The binder covers a patch of a Bacteroidota tautomerase formed by two helical stretches and their neighbouring loops. Charged side chains lie among nonpolar ones here, and backbone groups are exposed where one helix ends. The binder is a nanobody, and residues are numbered sequentially along each chain. All structures and binding effects described are computed rather than measured.

Target sequence: MPFVKINLAQNLTEKIKNDISLSVHESLMAHFNVPADDYFHVIHEVRLTDLVYRSGYLNVPHSNNLVFIEITARHGRTVEMKKALYHSIAEKIAARTPVTMDDVFIVLTEVTAENWSFGQGLAQMVL

Starting nanobody: QVQLVESGGGVVQAGGSLRLSCAASGSTSNIDYMAWYRQAPGNVRRLVAAIDWDEGYENYEDSVRGRFTISRDNAENTVSLQMNSLKPEDTAIYYCNVHLFNRETLVSRDSWGQGTQVTVSS

Folding the sequences together gives this model.
């Protein structure tokens, strides 16, 4: 049930955007044990002038192809599972698209079961 | 099942060139991308270059950019790595990888070659 937001430049093709989304989901399946049909992704196309960031951070260069990926997931995964997730996402995106590993920027947010409502105004995970 | 056969490794002087080749056979529908990885002694296996099977997007590790060129032959299910201006730091076992991905079922599988040694002497 992870929730994924992907922020990227509006000039990327539909195939590239889809491959980025699928790379995140495939990595969540492999490293967070997410079921294959358990995906909720939003792709935000952004004008280049509205993507504002440094040209690099902690010796990682960032180009105009920088992609910001926000993942909200249930609490409880280990540091090692998280490291494997980040590496898998970046590697798969780089293998499928012109986006390099340097340009895959990920923030993971963990939330407990009571902080999810999937509709109907209910907290389904704590009924 | 997919089988990968690598060839082209060997020993070369610094500044020299080698060309690696890898042919995929067996159940080769749904090839998503092919890639070369390398593993130096005492290190983890790392991506060197990858090529998207559909549109041919190429991506390279920074240390090989401009020296190595990945290419594909979709008809022969073959990926090649042209390695120019070789350095002693390029010494490693090179592994071919194929990533198969069914976009309808979301099922994926990686297959790996047995590896081919590349040794660059000074």
């Amino acid at each position: 049930m992870p929730f994924v937001k992907i922020n990227l430049a509006q000039n990327l093709t539909e195939k590239i955007k889809n491959d980025i989304s699928l790379s995140v989901h495939e990595s969540l399946m492999a490293h967070f044990n997410v079921p294959a049909d358990d995906y909720f992704h939003v792709i935000h196309e952004v004008r280049l002038t509205d993507l504002v960031y440094r040209s690099g951070y902690l010796n990682v260069p960032h180009s105009n192809n920088l992609v910001f990926i926000e993942i909200t997931a249930r609490h409880g995964r280990t540091v090692e599972m998280k490291k494997a997730l980040y590496h898998s996402i970046a590697e798969k995106i780089a293998a499928r698209t012109p986006v390099t590993m340097d340009d895959v920027f990920i923030v993971l947010t963990e939330v407990t079961a009571e902080n999810w409502s999937f509709g109907q105004g209910l907290a389904q995970m704590v009924l | 099942q997919v089988q990968l056969v690598e060839s082209g490794g060997g020993v070369v002087q610094a500044g020299g060139s080698l060309r690696l080749s890898c042919a995929a056979s067996g159940s080769t529908s749904n090839i998503d991308y092919m890639a070369w990885y390398r593993q130096a002694p005492g290190n983890v296996r790392r991506l060197v270059a990858a090529i998207d099977w559909d549109e041919g997007y190429e991506n390279y590790e920074d240390s090989v950019r401009g020296r190595f060129t990945i290419s594909r032959d979709n008809a022969e299910n073959t990926v090649s790595l042209q390695m120019n201006s070789l350095k002693p730091e390029d010494t490693a076992i090179y592994y071919c990888n194929v990533h198969l991905f069914n976009r309808e079922t979301l099922v994926s599988r990686d297959s790996w070659g047995q590896g081919t040694q590349v040794t660059v002497s000074s």

At the start, the binder's CDR1 and CDR2 loops gather around target Ala95 and Arg96, while CDR3 reaches across to target Leu22, Glu26 and Ala36. Each mutant is made from, and compared with, the current lead, meaning the best design so far.

## Mutant 1: positions 33 and 106

With tyrosine 33 to phenylalanine and leucine 106 to tyrosine, predicted affinity rises above that of the starting design. In CDR1, Phe33 rests on target Ala95 and Arg96 as the tyrosine does. In CDR3, Leu106 lies against target Ala36, whereas the larger Tyr106 also reaches His25, Met29 and Tyr39. Binder His99 gains packing against target Glu26. The wider coverage may help, but neither substitution is tested alone. Both are carried forward.

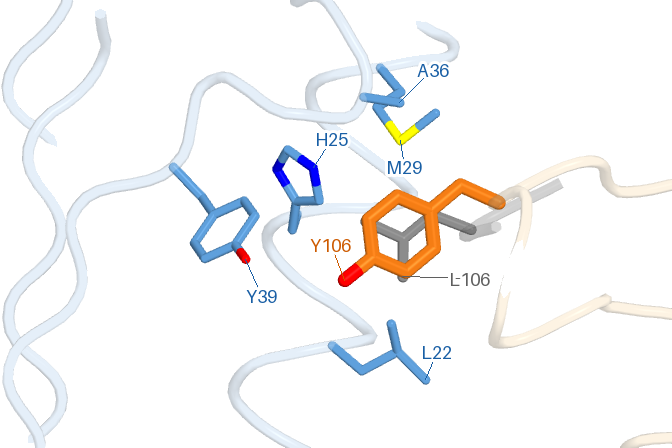
Leucine 106 to tyrosine, with the old side chain gray, the new one orange, and target residues including His25, Met29, Ala36 and Tyr39 blue. Here and below, any dashes link polar atoms that lie close in one sampled model; only those that persist from model to model count as bonds in the text.

## Mutant 2: position 101

Phenylalanine 101 to leucine sends predicted affinity down. The CDR3 ring spans target Leu22 and Glu26, while leucine reaches only Leu22. Packing is also lost between binder His99 and target Glu26, and between binder Tyr106 and target Ala36, suggesting that the loop sits less snugly. The current lead stands.

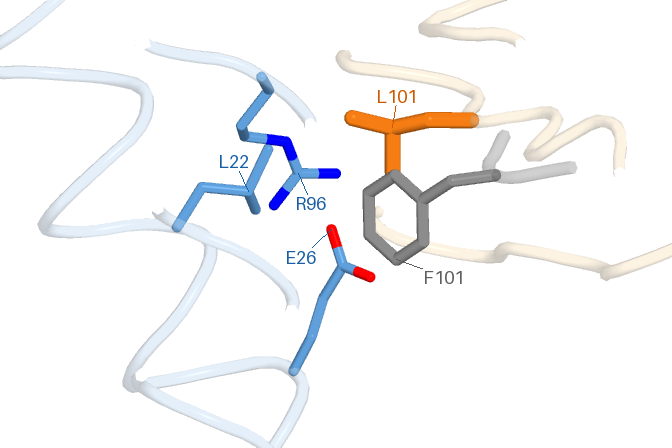
Phenylalanine 101 to leucine, beside target Leu22, Glu26 and Arg96.

## Mutant 3: positions 33, 101 and 106

Once phenylalanine 33 goes to tyrosine, phenylalanine 101 to tyrosine and tyrosine 106 to glutamine, the binder is predicted to grip far more loosely. No reliable binding geometry emerges, so the new contacts are unknown. All three substitutions add polarity at packing positions, but their effects cannot be separated, and the mutant is dropped.

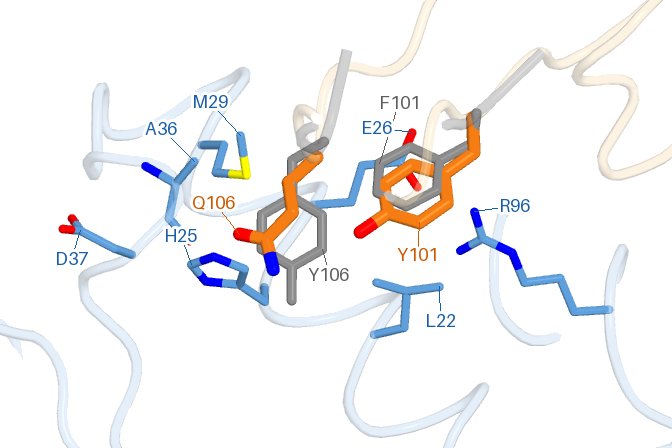
Tyrosine 106 to glutamine and phenylalanine 101 to tyrosine, overlaid on the earlier pose near target Leu22, His25, Glu26 and Met29.

## Mutant 4: position 52

When aspartate 52 is changed to serine, predicted affinity rises. This CDR2 aspartate forms a salt bridge with target Lys15 but also lies near the like charge of target Asp19. Serine keeps the contact with target Arg96, and its backbone hydrogen-bonds to that of target Ala95. Less repulsion and a closer backbone fit plausibly outweigh the loss of the salt bridge and of binder Asp54's contact with Lys15. Ser52 joins the current lead.

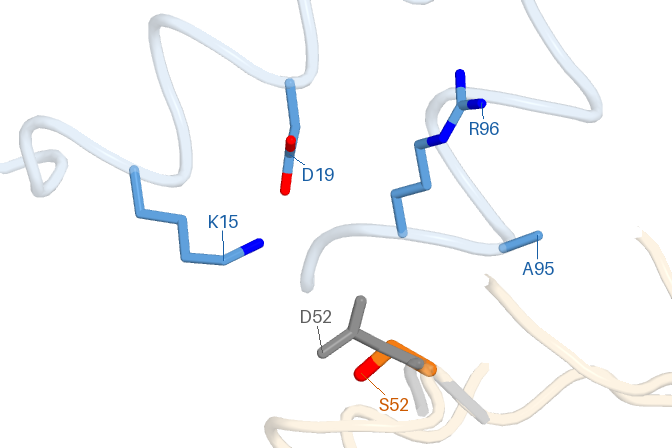
Aspartate 52 to serine, among target Lys15, Asp19, Ala95 and Arg96.

## Mutant 5: positions 52 and 59

For serine 52 to isoleucine with asparagine 59 to tyrosine, predicted affinity falls steeply. In the current lead, both CDR2 residues hydrogen-bond to the target backbone, Ser52 at Ala95 and Asn59 at Ala94 and Thr97. Bulkier residues may obstruct this close approach, although the mutant cannot be placed with confidence. Neither is kept.

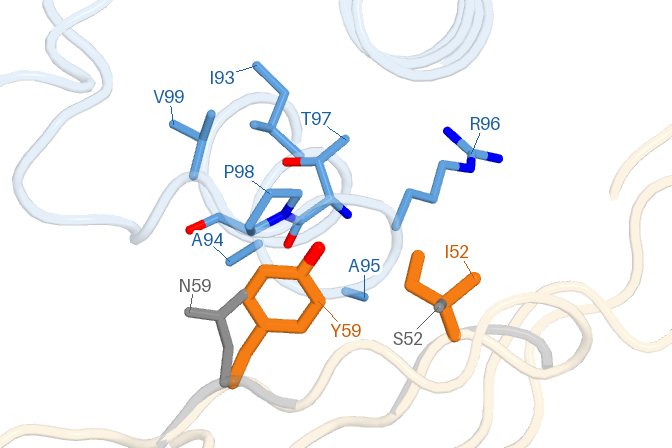
Asparagine 59 to tyrosine and serine 52 to isoleucine, overlaid on the earlier pose along target Ile93 to Val99.

## Mutant 6: position 101

Phenylalanine 101 to tyrosine, made alone, takes predicted affinity far down. The ring keeps target Leu22 but loses Glu26, perhaps because the added hydroxyl is hard to accommodate. Binder Tyr106 loses target His25, and binder Tyr37 stops packing against target Glu91. New framework hydrogen bonds, from Arg46 to target His87 and from the Leu47 backbone to Glu91, apparently do not compensate. Phe101 stays.

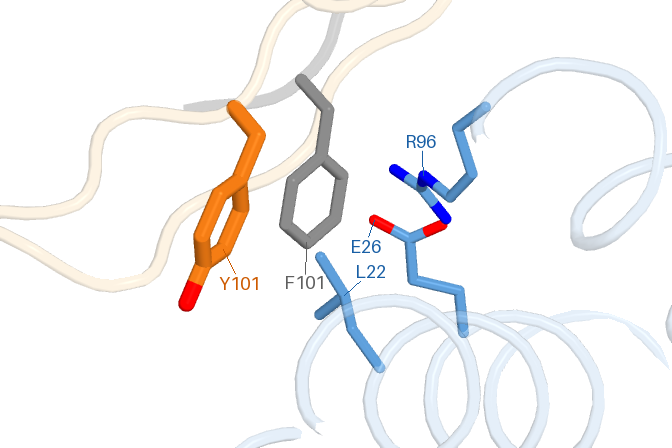
Phenylalanine 101 to tyrosine, beside target Leu22, Glu26 and Arg96.

## Mutant 7: positions 33 and 52

After phenylalanine 33 to isoleucine and serine 52 to tyrosine, the binder is expected to hold the target much more loosely. Both positions meet target Ala95 and Arg96 in the current lead. Removing one ring and adding another nearby could spoil that fit, but there is no dependable model of the complex to confirm it. The pair is discarded.

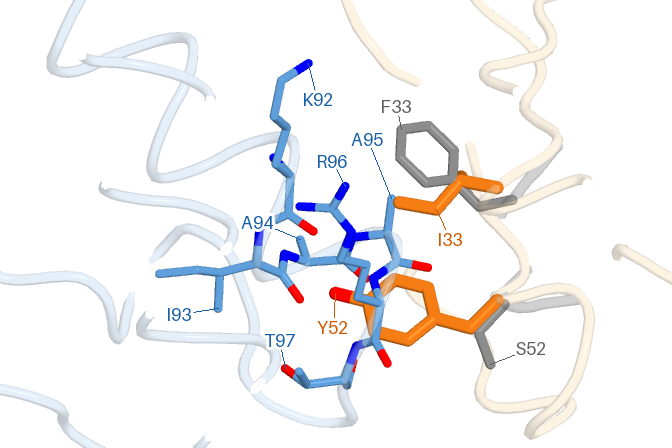
Serine 52 to tyrosine and phenylalanine 33 to isoleucine, overlaid on the earlier pose around target Ala95 and Arg96.

## Mutant 8: positions 52, 101 and 108

When serine 52 to alanine, phenylalanine 101 to tryptophan and serine 108 to lysine are combined, predicted affinity falls sharply. The binder's placement becomes uncertain. Tryptophan may be too large for the site over target Leu22 and Glu26. Lysine might in principle pair with Glu26, which binder Ser108 only grazes, but no such benefit is evident. The current lead is unchanged.

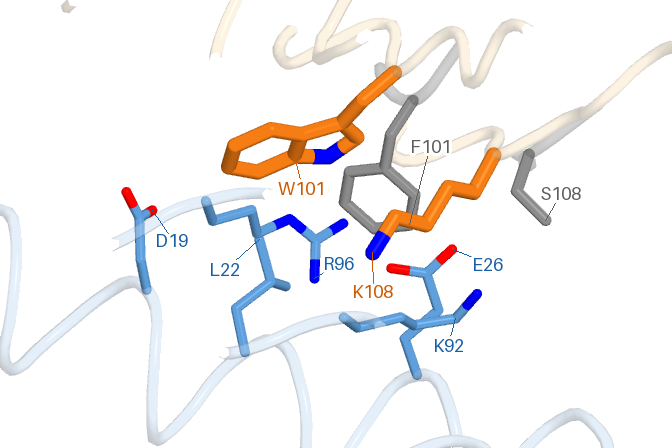
Phenylalanine 101 to tryptophan and serine 108 to lysine, overlaid on the earlier pose near target Leu22, Glu26 and Lys92.

## Mutant 9: positions 57 and 59

For tyrosine 57 to glycine with asparagine 59 to valine, computed affinity drops far below the current lead's. Binder Tyr57 covers target Ile16, Thr97 and Pro98, and glycine has no side chain to do so. Valine lacks the hydrogen-bonding amide of Asn59. Either loss could explain why no convincing complex is found, and neither substitution is retained.

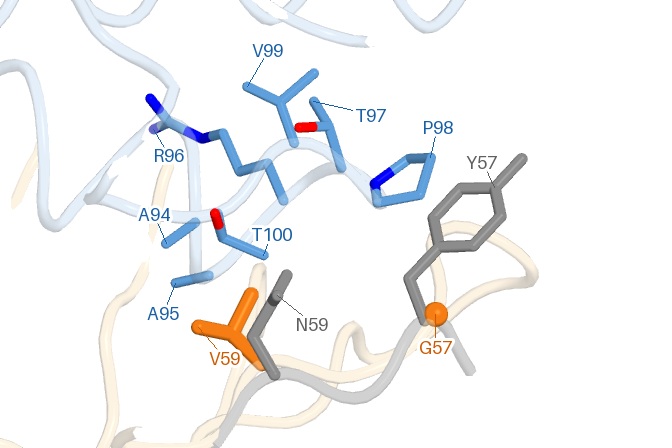
Asparagine 59 to valine and tyrosine 57 to glycine, overlaid on the earlier pose along target Ala94 to Thr100.

## Mutant 10: positions 33, 101 and 106

Phenylalanine 33 to tyrosine, phenylalanine 101 to isoleucine and tyrosine 106 to leucine together move predicted affinity up. Positions 33 and 106 regain their starting residues. Tyr33 keeps target Ala95 and Arg96, while Leu106 only brushes target Leu22, His25, Met29 and Ala36, giving up the tyrosine's firmer packing. Ile101 holds Leu22 but loses target Glu26, and framework Leu47 now rests against target Glu91.

These contacts do not readily explain the gain, particularly as leucine at 101 shows the same direct contact and fares worse. Isoleucine's branching or its changed neighbours may matter. All three substitutions are carried forward.

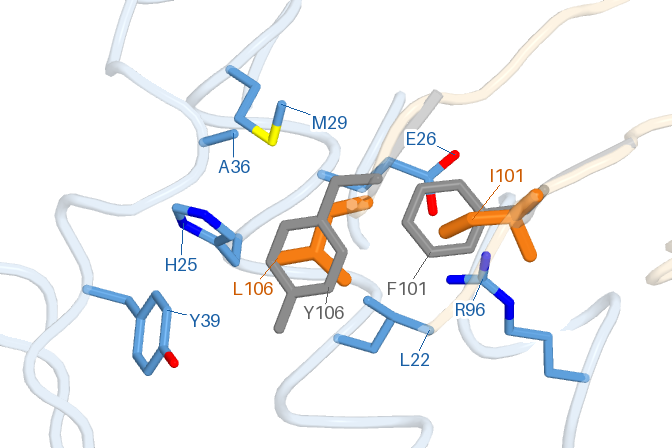
Tyrosine 106 to leucine and phenylalanine 101 to isoleucine, near target Leu22, His25, Glu26, Met29 and Ala36.

## Mutant 11: positions 57 and 103

Once tyrosine 57 goes to glutamine and arginine 103 to tyrosine, the modelled grip loosens. Gln57 merely skims target Arg96 and Pro98, where the ring lies over Ile16, Thr97 and Pro98. In CDR3, Tyr103 trades a salt bridge with target Asp19 for contact with Leu22. Binder Leu47 and Asn59 gain contacts with target Ala95, but the hydrogen bonds from binder Tyr37 to target Glu91 and from binder Ser52 to Ala95 disappear. Either substitution could be responsible, and both are dropped.

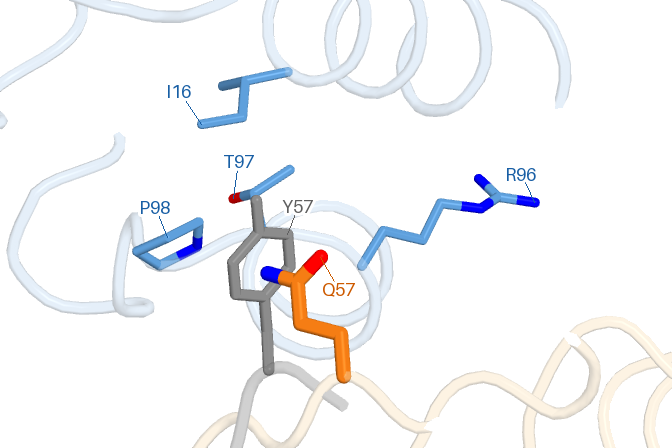
Tyrosine 57 to glutamine, beside target Ile16, Arg96, Thr97 and Pro98.

## Mutant 12: positions 51, 52 and 59

When the binder takes isoleucine 51 to asparagine, serine 52 to histidine and asparagine 59 to aspartate, predicted affinity falls a long way. With no trustworthy geometry, the causes are conjectural. Ile51 hardly meets target Ala95 and may instead support CDR2, histidine adds bulk beside the target backbone, and aspartate cannot donate side-chain hydrogen bonds as asparagine can. The current lead stands.

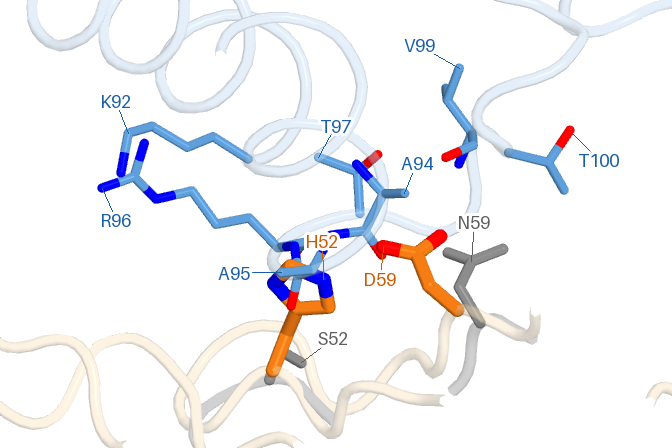
Asparagine 59 to aspartate and serine 52 to histidine, overlaid on the earlier pose near target Ala94, Ala95, Arg96 and Thr97.

## Mutant 13: positions 33, 55 and 105

For tyrosine 33 to leucine, glutamate 55 to aspartate and threonine 105 to asparagine, predicted affinity falls greatly. In the current lead, Glu55 and Thr105 make only glancing contact with target Lys15 and Ala36, respectively. Loss of the ring over target Ala95 and Arg96 is therefore a plausible cause, but it is not isolated and the binding mode is unresolved. The mutant is set aside.

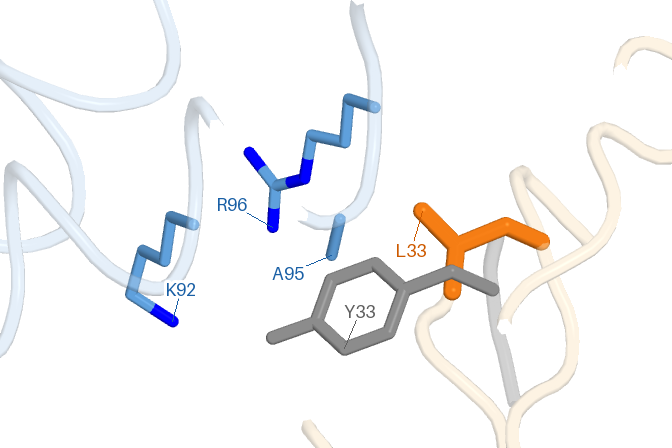
Tyrosine 33 to leucine, beside target Lys92, Ala95 and Arg96.

## Mutant 14: positions 33, 52 and 106

Tyrosine 33 to tryptophan, serine 52 to tryptophan and leucine 106 to aspartate bring computed affinity far down. Two large rings probably crowd target Ala95 and Arg96, and aspartate would put a charge near nonpolar target Leu22 and Met29. No reliable structure distinguishes these possibilities, and none of the substitutions is kept.

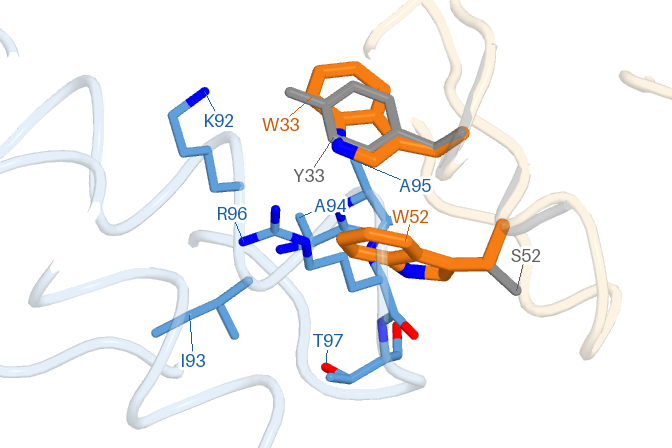
Tyrosine 33 to tryptophan and serine 52 to tryptophan, overlaid on the earlier pose along target Lys92 to Thr97.

## Mutant 15: position 103

Once arginine 103 is changed to phenylalanine, the binder is predicted to hold on far less tightly. Arginine pairs with target Asp19, despite the nearby positive charges of target Lys15 and Arg96, whereas phenylalanine leans on target Leu22. Binder Ile101 gains contact with target Glu26, while binder Ser108 loses its hydrogen bond to it. The polar links appear to be worth more than the added packing, and Arg103 stays.

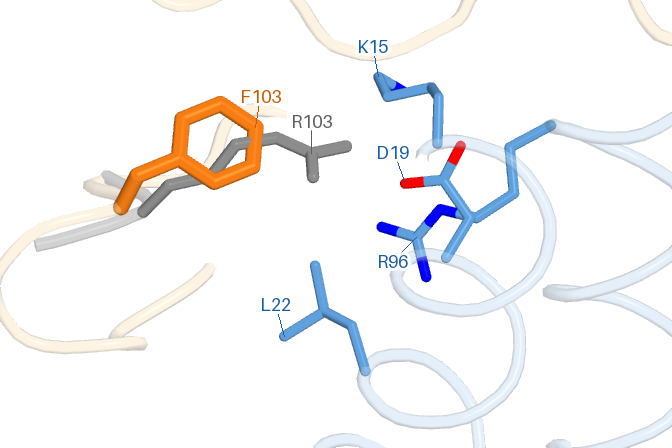
Arginine 103 to phenylalanine, among target Lys15, Asp19, Leu22 and Arg96.

## Mutant 16: position 59

When asparagine 59 to tyrosine is introduced alone, predicted affinity falls steeply. Asn59 hydrogen-bonds to the backbone of target Ala94 and Thr97 and nestles against Ala94 and Thr100. With tyrosine the binder can no longer be placed reliably, probably because the ring cannot reproduce the amide's compact fit. Asn59 is retained.

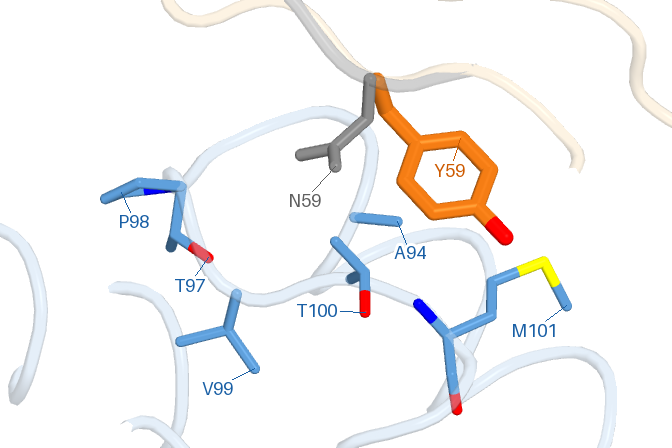
Asparagine 59 to tyrosine, overlaid on the earlier pose near target Ala94, Thr97 and Thr100.

## The resulting design and the target's preferences

Mutant 10 is the best design overall, with a confidently modelled interface and predicted binding far better than at the start. Its net substitutions are aspartate 52 to serine and phenylalanine 101 to isoleucine.

Final nanobody: QVQLVESGGGVVQAGGSLRLSCAASGSTSNIDYMAWYRQAPGNVRRLVAAISWDEGYENYEDSVRGRFTISRDNAENTVSLQMNSLKPEDTAIYYCNVHLINRETLVSRDSWGQGTQVTVSS

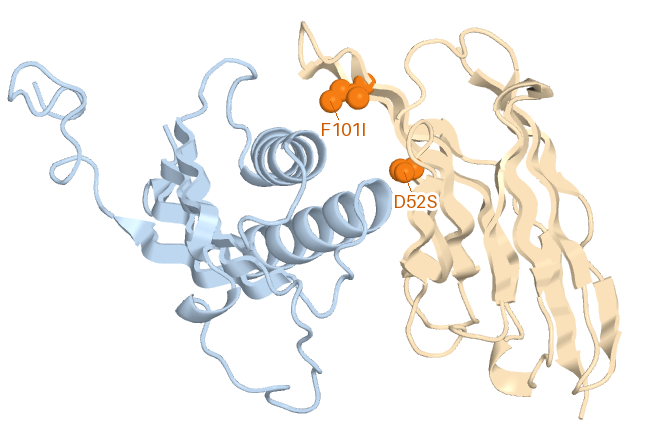
The whole final complex, with the target pale blue, the binder pale orange and the side chains that differ from the start as orange spheres.

The predictions favor a close fit to the target backbone from Ala94 to Thr97, with a small, neutral serine at binder position 52 and an asparagine at 59. Around these they favor tyrosine or phenylalanine at 33, over target Ala95 and Arg96, and tyrosine at 57, over target Ile16 and Pro98, although the evidence for both rings comes from combined substitutions.

In CDR3, they favor Arg103 opposite target Asp19 and a nonpolar residue at 101 against target Leu22. Shape and context seem to matter there, and isoleucine does best in the company of Tyr33 and Leu106. The final model also links binder Asp32 to target Arg96, binder Tyr37 to target Glu91, and binder His99 and Ser108 to target Glu26, though none of these is tested alone.

The clearest things to avoid are tyrosine at 59, tyrosine or leucine at 101, and phenylalanine at 103. Bulky residues at 52 also fare badly, always alongside other substitutions. On this surface, the computed results favor preserving well-placed polar contacts over simply adding larger side chains.